# Editing a minibinder against a single-stranded DNA-binding protein

The target is the single-stranded DNA-binding protein of Tenacibaculum maritimum.

Target sequence: MSSLKNSVTLFGNILNNPKLIPQSNNRKLVVFNFNVVEDYKDSNRKKRVSATIVNVIAWNEKAQYIYDNLKKGTQIAIDGRIKTRQLKIDRNTEYKTEVQIDEFLILNT

Starting minibinder: DLERAIERYLRMLNNAKTGEEALRVLEEFAKENGIELEIPEGQKEMVEKNRDVLEIIFARLAKVALEAEEERRQ

Here is the predicted structure of the unmutated complex.
């Protein structure tokens, strides 16, 4: 029986200055939007450019580092996983799917 | 020539008064160069509001156009 693999690799640019959100039990959460632009040729050999925006999070020590050192426009490579967070908005439960950072590399300054 | 077109479109992008106008500039550049620009329909508004994203898309479009011209010379 094979295991599920949850692995995401992204290259792109931070869209907004990361926001640090304190959590219960002294946990820290950082959130930001991340712009991914890629190019490729489709099966008909047409050139395509695709732009997508994803939500990105990180926890604790990574969160603090990102808040302190990264800003809008910073280009990074992300290795992470897909995570869904449950959000309580008064009388409703909502779910938000995000990329959780496991590791990252700053690509330019 | 292509470099002059890139400079002209960069000026048009810089002079765009709204994000919608800026995105149309990118779409026209892509069309002139045989490039299909893909943005999820639900995300166009966020792209339009973010000049950095628009500039990065333009830079990628220009890169693709320049690479296609270089390939034709080989």
């Amino acid at each position: 029986m094979s295991s599920l693999k949850n692995s995401v690799t992204l290259f792109g640019n931070i869209l907004n200055n990361p926001k640090l959100i304190p959590q219960s039990n002294n946990r820290k959460l950082v959130v930001f939007n991340f712009n991914v632009v890629e190019d490729y040729k489709d099966s008909n050999r047409k050139k395509r450019v695709s732009a997508t925006i994803v939500n990105v999070i990180a926890w604790n020590e990574k969160a603090q580092y990102i808040y302190d050192n990264l800003k809008k426009g910073t280009q990074i490579a992300i290795d992470g996983r897909i995570k869904t967070r449950q959000l309580k908005i008064d009388r409703n439960t909502e779910y938000k799917t995000e990329v959780q950072i496991d590791e990252f590399l700053i690509l330019n300054t | 020539d292509l470099e002059r077109a890139i400079e002209r479109y960069l000026r048009m992008l810089n002079n765009a008064k709204t994000g919608e106008e800026a995105l149309r500039v990118l779409e026209e550049f892509a069309k002139e160069n045989g490039i299909e620009l893909e943005i999820p329909e639900g995300q166009k508004e966020m792209v339009e509001k973010n000049r950095d994203v628009l500039e990065i898309i333009f830079a990628r479009l220009a890169k693709v156009a320049l690479e296609a011209e270089e390939e034709r010379r080989q």

All structures and binding effects described here are computed predictions, not laboratory measurements.

## The binder's strand and neighbouring helices

Q: Binder I39, in a loop, grazes target A51, while binder V53, in helix 4, rests on target L15 and N35. Might a variant with I39→V and V53→I be expected to bind more poorly?

A: Yes, much poorer binding is expected, and no reliable bound arrangement emerges. Each edit changes a side chain by just one carbon, which suggests a shape-sensitive fit at one or both sites. The starting design remains the parent sequence, the best so far and the basis for further edits.

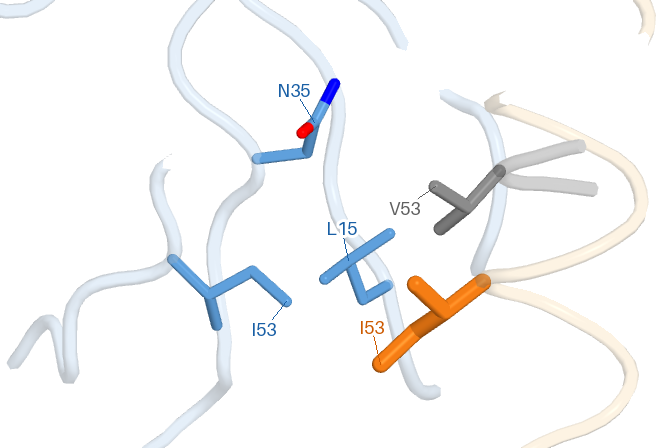
The V53→I edit, with the old side chain gray, the new one orange, and target L15, N35 and I53 blue. Here and below, any dashes link polar atoms that lie close in one sampled model; the text goes by what most predictions agree on, which may be fewer bonds.

Q: In helix 4, binder I56 touches target N13 and V37, and binder V64 touches target D39 and K47. Real talk, are I56→F and V64→H bad news for binding?

A: Yes, predicted binding suffers badly. The variant cannot be placed confidently on the target, perhaps because a ring crowds the space that a compact, branched side chain fills.

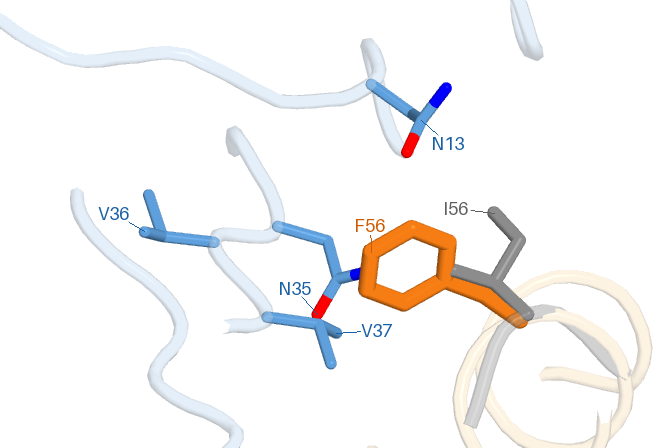
I56→F overlaid on the parent's pose, with target N13, N35, V36 and V37.

Q: Binder I35, in a loop, lies against target K47, R48 and V49, and binder L61, in helix 4, meets the same valine. Is the effect of I35→T with L61→F on affinity enhancing, neutral or detrimental?

A: Strongly detrimental, by prediction, with no dependable pose to inspect. Threonine offers less hydrophobic surface and phenylalanine needs more room, so either might spoil the packing around target V49.

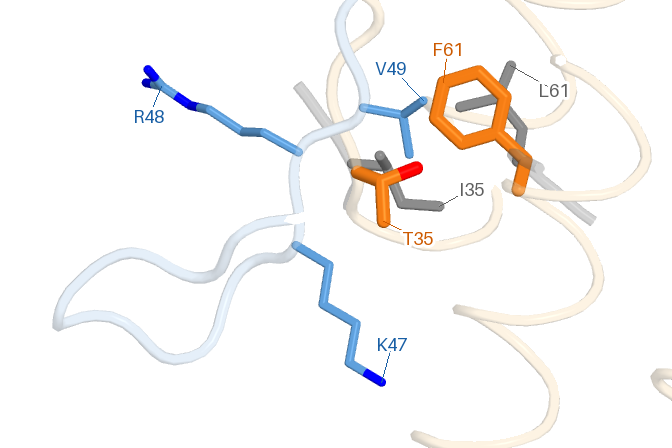
I35→T and L61→F beside target K47, R48 and V49.

Q: Binder G34, in a loop, brushes target K47. Binder Q43, in helix 3, leans on target I53 and hydrogen-bonds to its backbone. What consequence do G34→E and Q43→L have for binding?

A: Modelled binding becomes much weaker, and the binder's placement is uncertain. A leucine side chain cannot supply glutamine's hydrogen bond, a plausible cause, though the glutamate may also contribute.

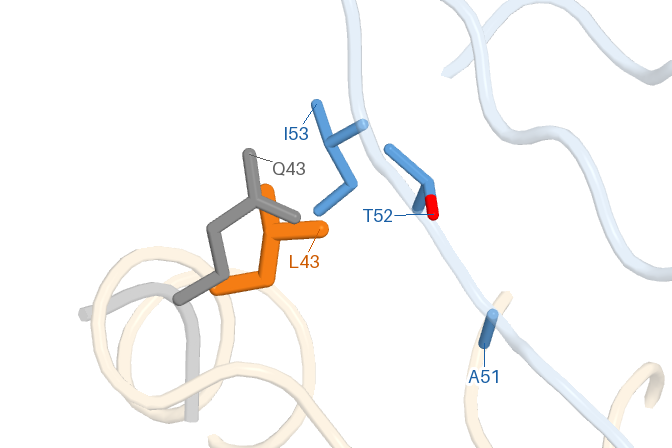
Q43→L overlaid on the parent's pose, with target A51, T52 and I53.

Q: Binder L37, on the strand, contacts target V49, and binder V64 sits against target D39 and K47. Would you kindly say whether L37→Y with V64→K is a gain or a loss?

A: Seemingly a large loss in predicted binding, without a trustworthy pose. Tyrosine may be too bulky beside target V49, and the new lysine, although near acidic target D39, could be repelled by target K47.

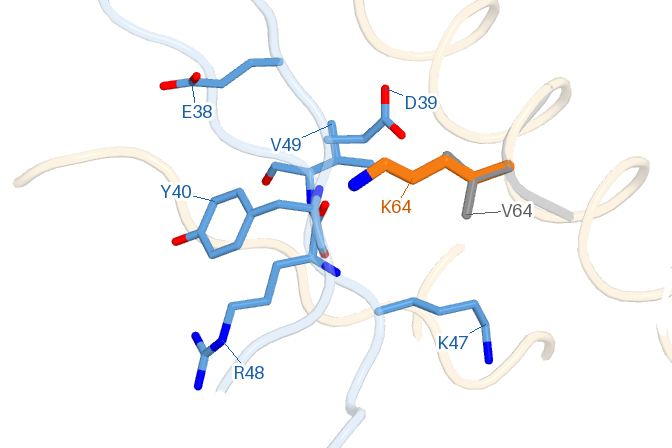
V64→K overlaid on the parent's pose, among target residues including D39, K47 and V49.

Q: Binder E36 makes backbone hydrogen bonds with target K47 and V49, and its side chain lies along target R48 in a salt bridge. Binder I39 grazes target A51. Up, down or flat: binding after E36→Y and I39→L?

A: About flat, as computed. Tyrosine keeps the backbone bonds and still lies on target R48, while leucine grazes target A51 as before. The lost salt bridge therefore looks dispensable. The parent sequence is still the starting design.

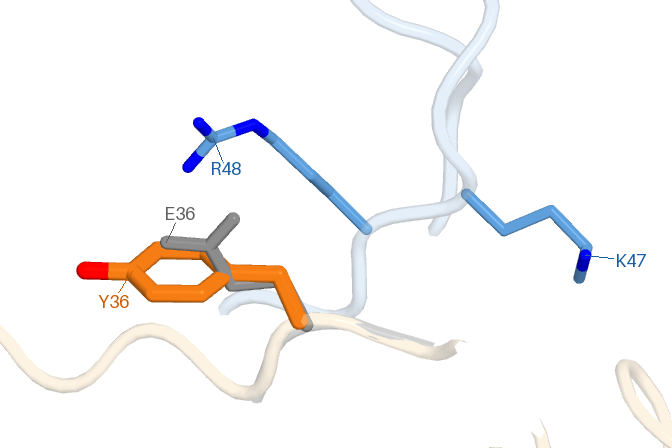
E36→Y beside target K47 and R48.

Q: Binder L37 touches target V49. Binder R60, in helix 4, spans target V37, D39 and V49, hydrogen-bonding to the V37 backbone and pairing with the charge of D39. Might L37→F with R60→P be expected to weaken binding?

A: Yes, far poorer binding is expected, and no convincing complex forms. Proline removes arginine's polar contacts and tends to break helices, making it the likelier culprit, though the phenylalanine cannot be cleared.

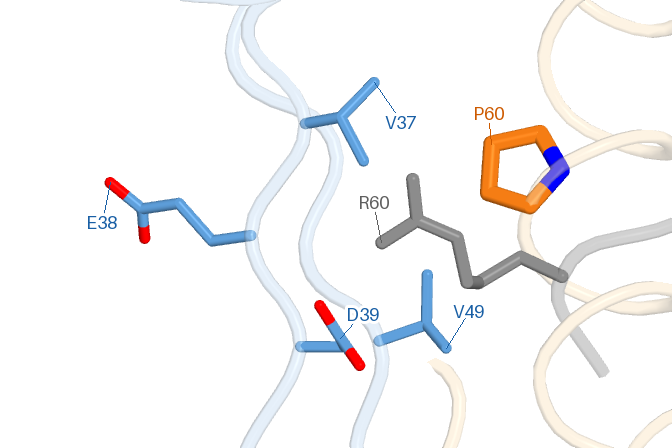
R60→P with target V37, E38, D39 and V49.

## The strand and its flanking loops

Q: Binder A22, in helix 2, has no lasting contact with the target, and binder G34 only brushes target K47. Real talk, are A22→G and G34→D bad news for binding?

A: No, good news: predicted binding rises. Binder D34 forms salt bridges with target K46 and K47, plus a backbone hydrogen bond to the latter, while G22 still makes no steady contact. An acid beside these lysines is the likely benefit, although this variant does not separate the edits. Both enter the parent sequence.

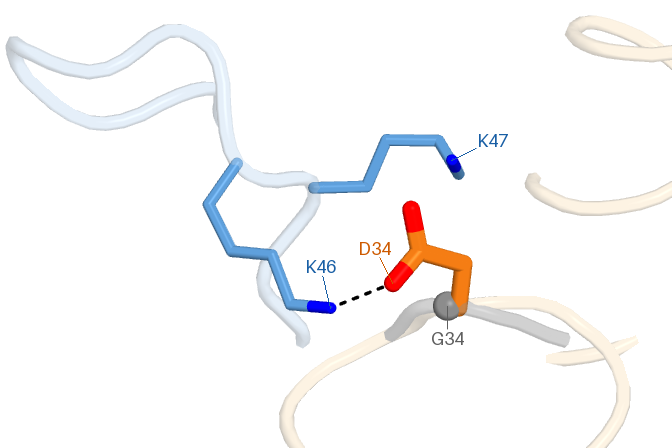
G34→D beside target K46 and K47.

Q: Binder I39, just past the strand, makes only glancing contact with target A51. How would you classify the effect of I39→M on affinity: enhancing, neutral or detrimental?

A: Severely detrimental in the prediction, which yields no reliable pose. So faint a contact does not explain the loss. Isoleucine may help hold the binder's own loop in shape, a job that flexible methionine could do less well.

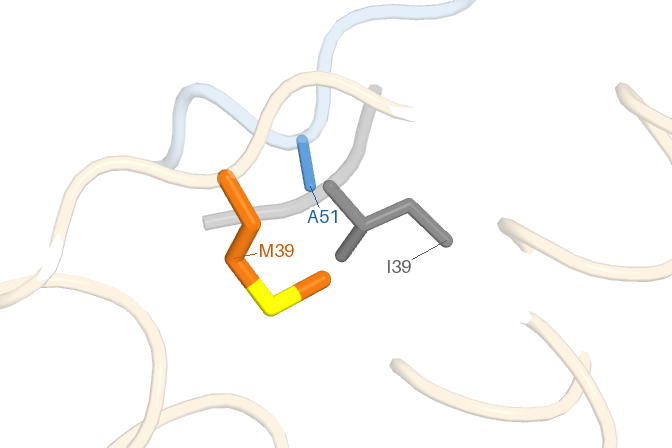
I39→M next to target A51.

Q: Binder D34 pairs with the charges of target K46 and K47 and has a backbone hydrogen bond to the latter. What consequence does D34→T have for binding?

A: Computed binding becomes weaker, and the pose turns uncertain. Neutral threonine cannot form salt bridges, which supports a role for the aspartate's charge. Its branched shape may also suit this loop less well than glycine or aspartate. Binder D34 stays.

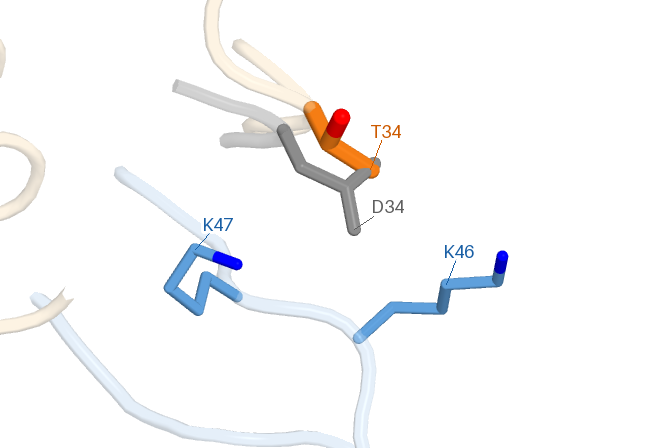
D34→T beside target K46 and K47.

Q: Binder E36 now lies against target K46 and R48, salt-bridging the arginine, while its backbone pairs with target K47 and V49. In your view, is E36→V a gain or a loss for binding?

A: Seemingly a gain, as modelled. Valine gives up the salt bridge but retains the packing and backbone bonds. No new contact explains the gain, but valine favors strand geometry and may steady the pairing. E36→V joins the parent sequence.

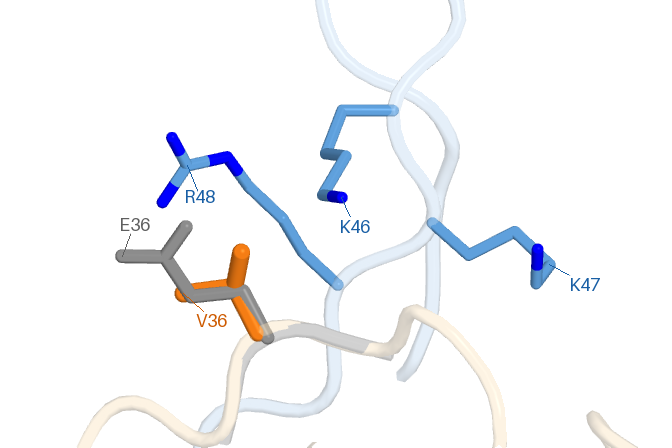
E36→V with target K46, K47 and R48.

## The surfaces around target L15 and V49

Q: Binder V47, in helix 3, just reaches target I53, and binder D52, in helix 4, skims target N13, K72 and G73. Up, down or flat: binding after V47→I and D52→F?

A: Up, by prediction. Binder I47 settles against target A51 and I53, and binder F52 covers target L15, K72 and G73. Binder P40 also gains contact with target T52, while binder V53 leaves target L15. Fuller hydrophobic packing probably helps, though neither edit can be credited alone. Both pass into the parent sequence.

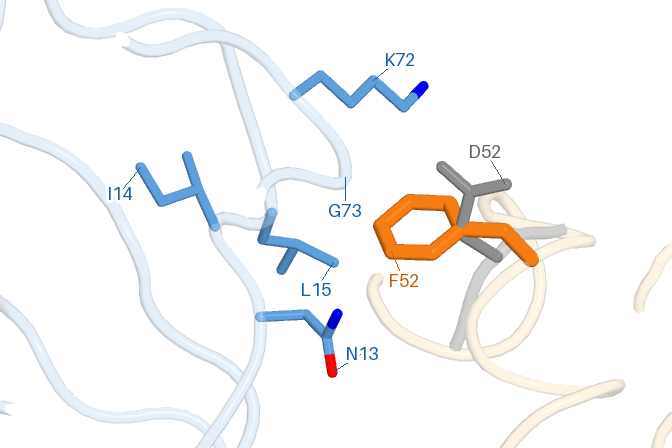
D52→F with target N13, I14, L15, K72 and G73.

Q: Binder E38 hydrogen-bonds to target Y40, salt-bridges target R48 and touches target S50, and its backbone pairs with target V49 and A51. Binder F52 covers target L15, K72 and G73. Might a variant with E38→R and F52→Y bind more poorly?

A: Yes, much poorer binding is expected. Binder Y52 keeps its packing and adds hydrogen bonds to the backbone of target I14 and L15. Binder R38 stays paired by its backbone but loses target Y40 and R48. Binder D34 also loses its salt bridge to target K47, and binder I47 leaves target A51. Placing a positive charge beside target R48 seems the likelier problem.

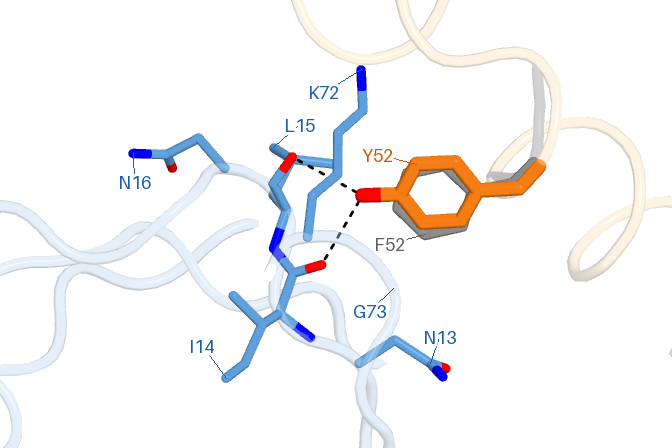
F52→Y among target residues including I14, L15, K72 and G73.

Q: Binder L61 reaches from helix 4 to target V49. Real talk, is L61→Y bad news for binding?

A: Yes, modelled binding suffers greatly. Tyrosine still touches target V49, and binder N33 gains a backbone hydrogen bond to target K47. However, binder D34 loses its salt bridge to that lysine, and binder I35 parts from target R48. The larger side chain appears to displace the loop.

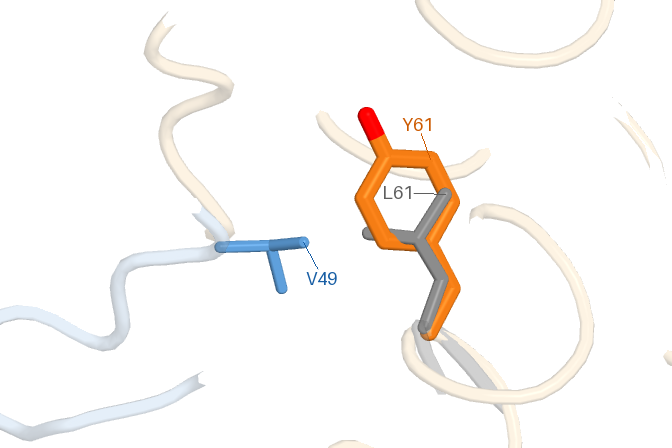
L61→Y against target V49.

Q: Binder I35 rests on target K47, R48 and V49. Binder E38 engages target Y40, R48 and S50 and pairs with the backbone of target V49 and A51. Would you classify I35→L with E38→P as enhancing, neutral or detrimental?

A: Highly detrimental to predicted affinity, with no credible pose. Proline lacks both the acidic group and the backbone NH used in strand pairing, so it probably does the greater harm. The leucine's own effect is unknown.

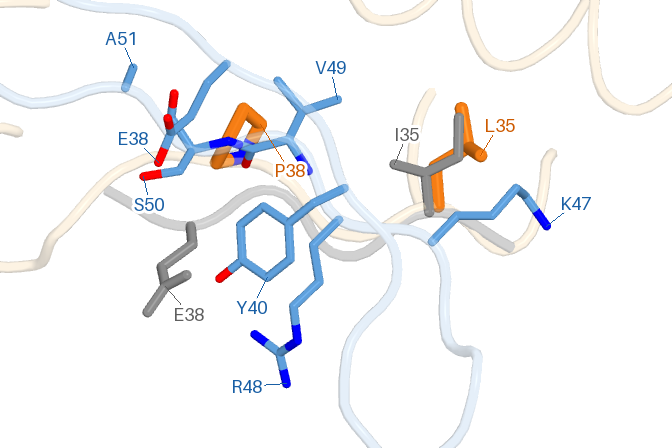
E38→P and I35→L overlaid on the parent's pose, with target Y40 and K47 through A51.

Q: Binder V53 now rests on target N35. What consequence does V53→R have for binding?

A: Binding is predicted to become far weaker. The arginine reaches target L15, N35 and I53, binder N50 hydrogen-bonds to the target L15 backbone, and binder V64 meets target V49. Yet binder M46 leaves target L15, binder I47 leaves target A51, and binder D34 loses its salt bridge to target K47. A long, charged side chain may win contacts here at the expense of its neighbours' fit.

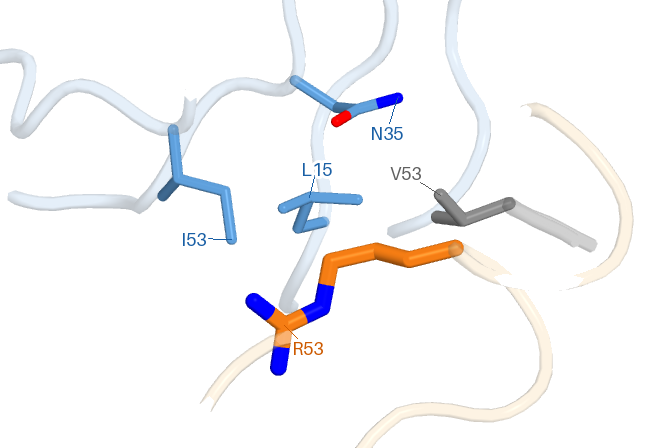
V53→R with target L15, N35 and I53.

Q: Binder I39 skims target A51, while binder Q43 touches target I53 and hydrogen-bonds to its backbone. Would you kindly judge whether I39→R with Q43→M is a gain or a loss?

A: Seemingly a heavy loss in computed binding. The arginine finds no stable partner, and the methionine moves to target S50 and A51 without the hydrogen bond. Binder M46 picks up target A51, but binder E38 loses its backbone bond there, and binder V36 and P40 lose target K46 and T52, respectively. Either edit may be loosening the strand's end.

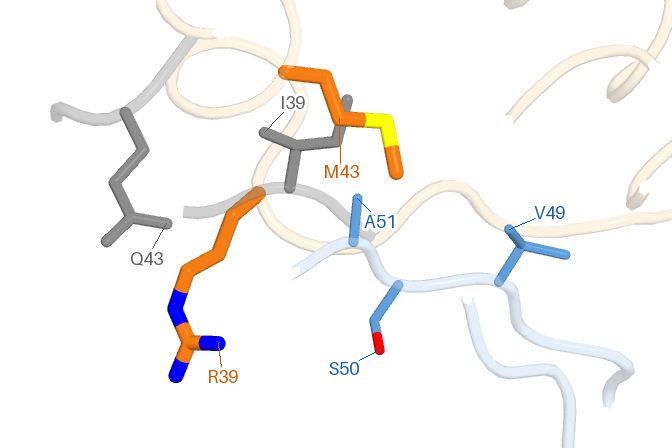
Q43→M and I39→R with target V49, S50 and A51, the parent binder overlaid on the variant's pose.

Q: Binder I56 contacts target N13 and V37. Binder R60 lies across target V37, D39 and V49, with a hydrogen bond to the first and a salt bridge to the second. Up, down or flat: binding after I56→Q and R60→S?

A: Down, as modelled. Glutamine hardly reaches target N13 and V37, and serine keeps only target V49. Binder F52 gains target N13, while binder N50 loses target L15. Thinner packing and the loss of arginine's polar contacts probably weaken the hold of helix 4.

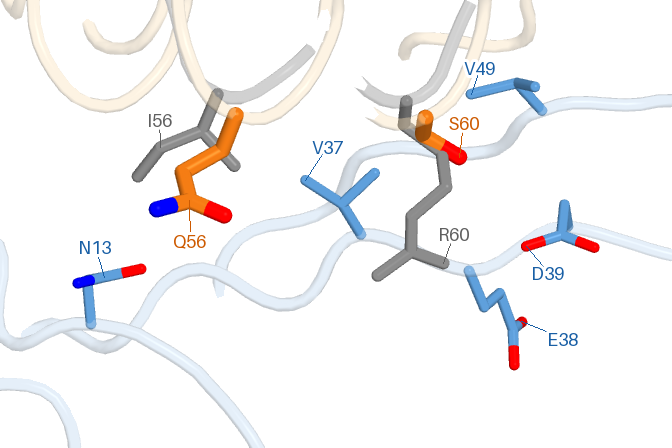
R60→S and I56→Q with target N13, V37, E38, D39 and V49.

Q: Binder Q43 lies on target I53 and bonds to its backbone, and binder L61 touches target V49. Might a variant with Q43→K and L61→M be expected to bind more poorly?

A: Yes, far poorer binding is expected. Both new side chains keep their packing partners, but the hydrogen bond disappears and binder I35 loses target R48. Every replacement tried at either position accompanies a large loss, so either edit could be responsible. The parent sequence is unchanged.

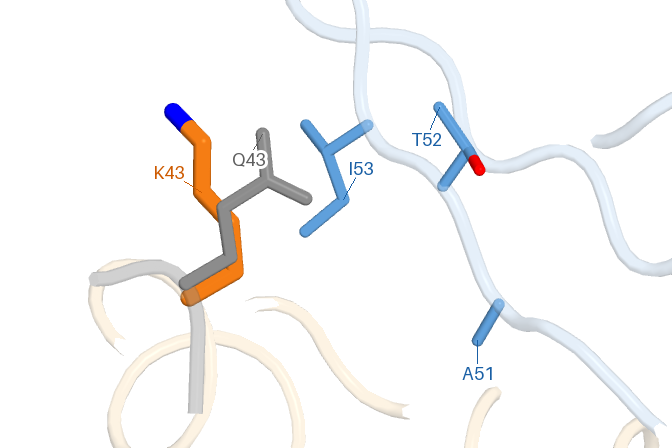
Q43→K with target A51, T52 and I53.

## The whole interface

The best design carries A22→G, G34→D, E36→V, V47→I and D52→F. It is predicted to bind far better than the starting design, with a confidently modelled interface.

Final sequence: DLERAIERYLRMLNNAKTGEEGLRVLEEFAKENDIVLEIPEGQKEMIEKNRFVLEIIFARLAKVALEAEEERRQ

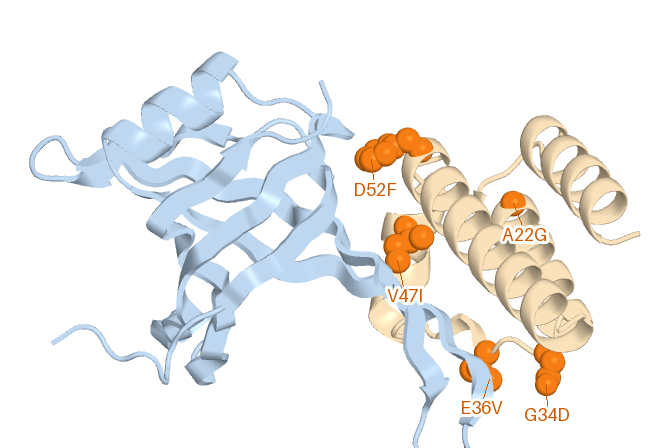
The final complex, with the target pale blue, the binder pale orange, and side chains that differ from the start as orange spheres.

The predictions favor a binder strand at positions 36 to 38 that pairs with the backbone of target K47, V49 and A51. They favor acids at binder 34 and 38, facing target K46, K47 and R48, while position 36 does better with valine than with glutamate.

Around that strand, they favor closely fitted hydrophobic side chains: binder I35, L37 and L61 on target V49, binder I56 on target V37, and a compact valine at binder 53. Binder I47 and F52, tested only together, extend this packing toward target A51, I53 and L15. Binder Q43 and R60 appear worth keeping for their hydrogen bonds to the target backbone, although neither is edited alone.

The predictions disfavor aromatic rings crowding target V49, methionine at binder 39 and arginine at binder 53. Paired edits also argue against a positive charge at binder 38 and against proline in the strand or helix 4.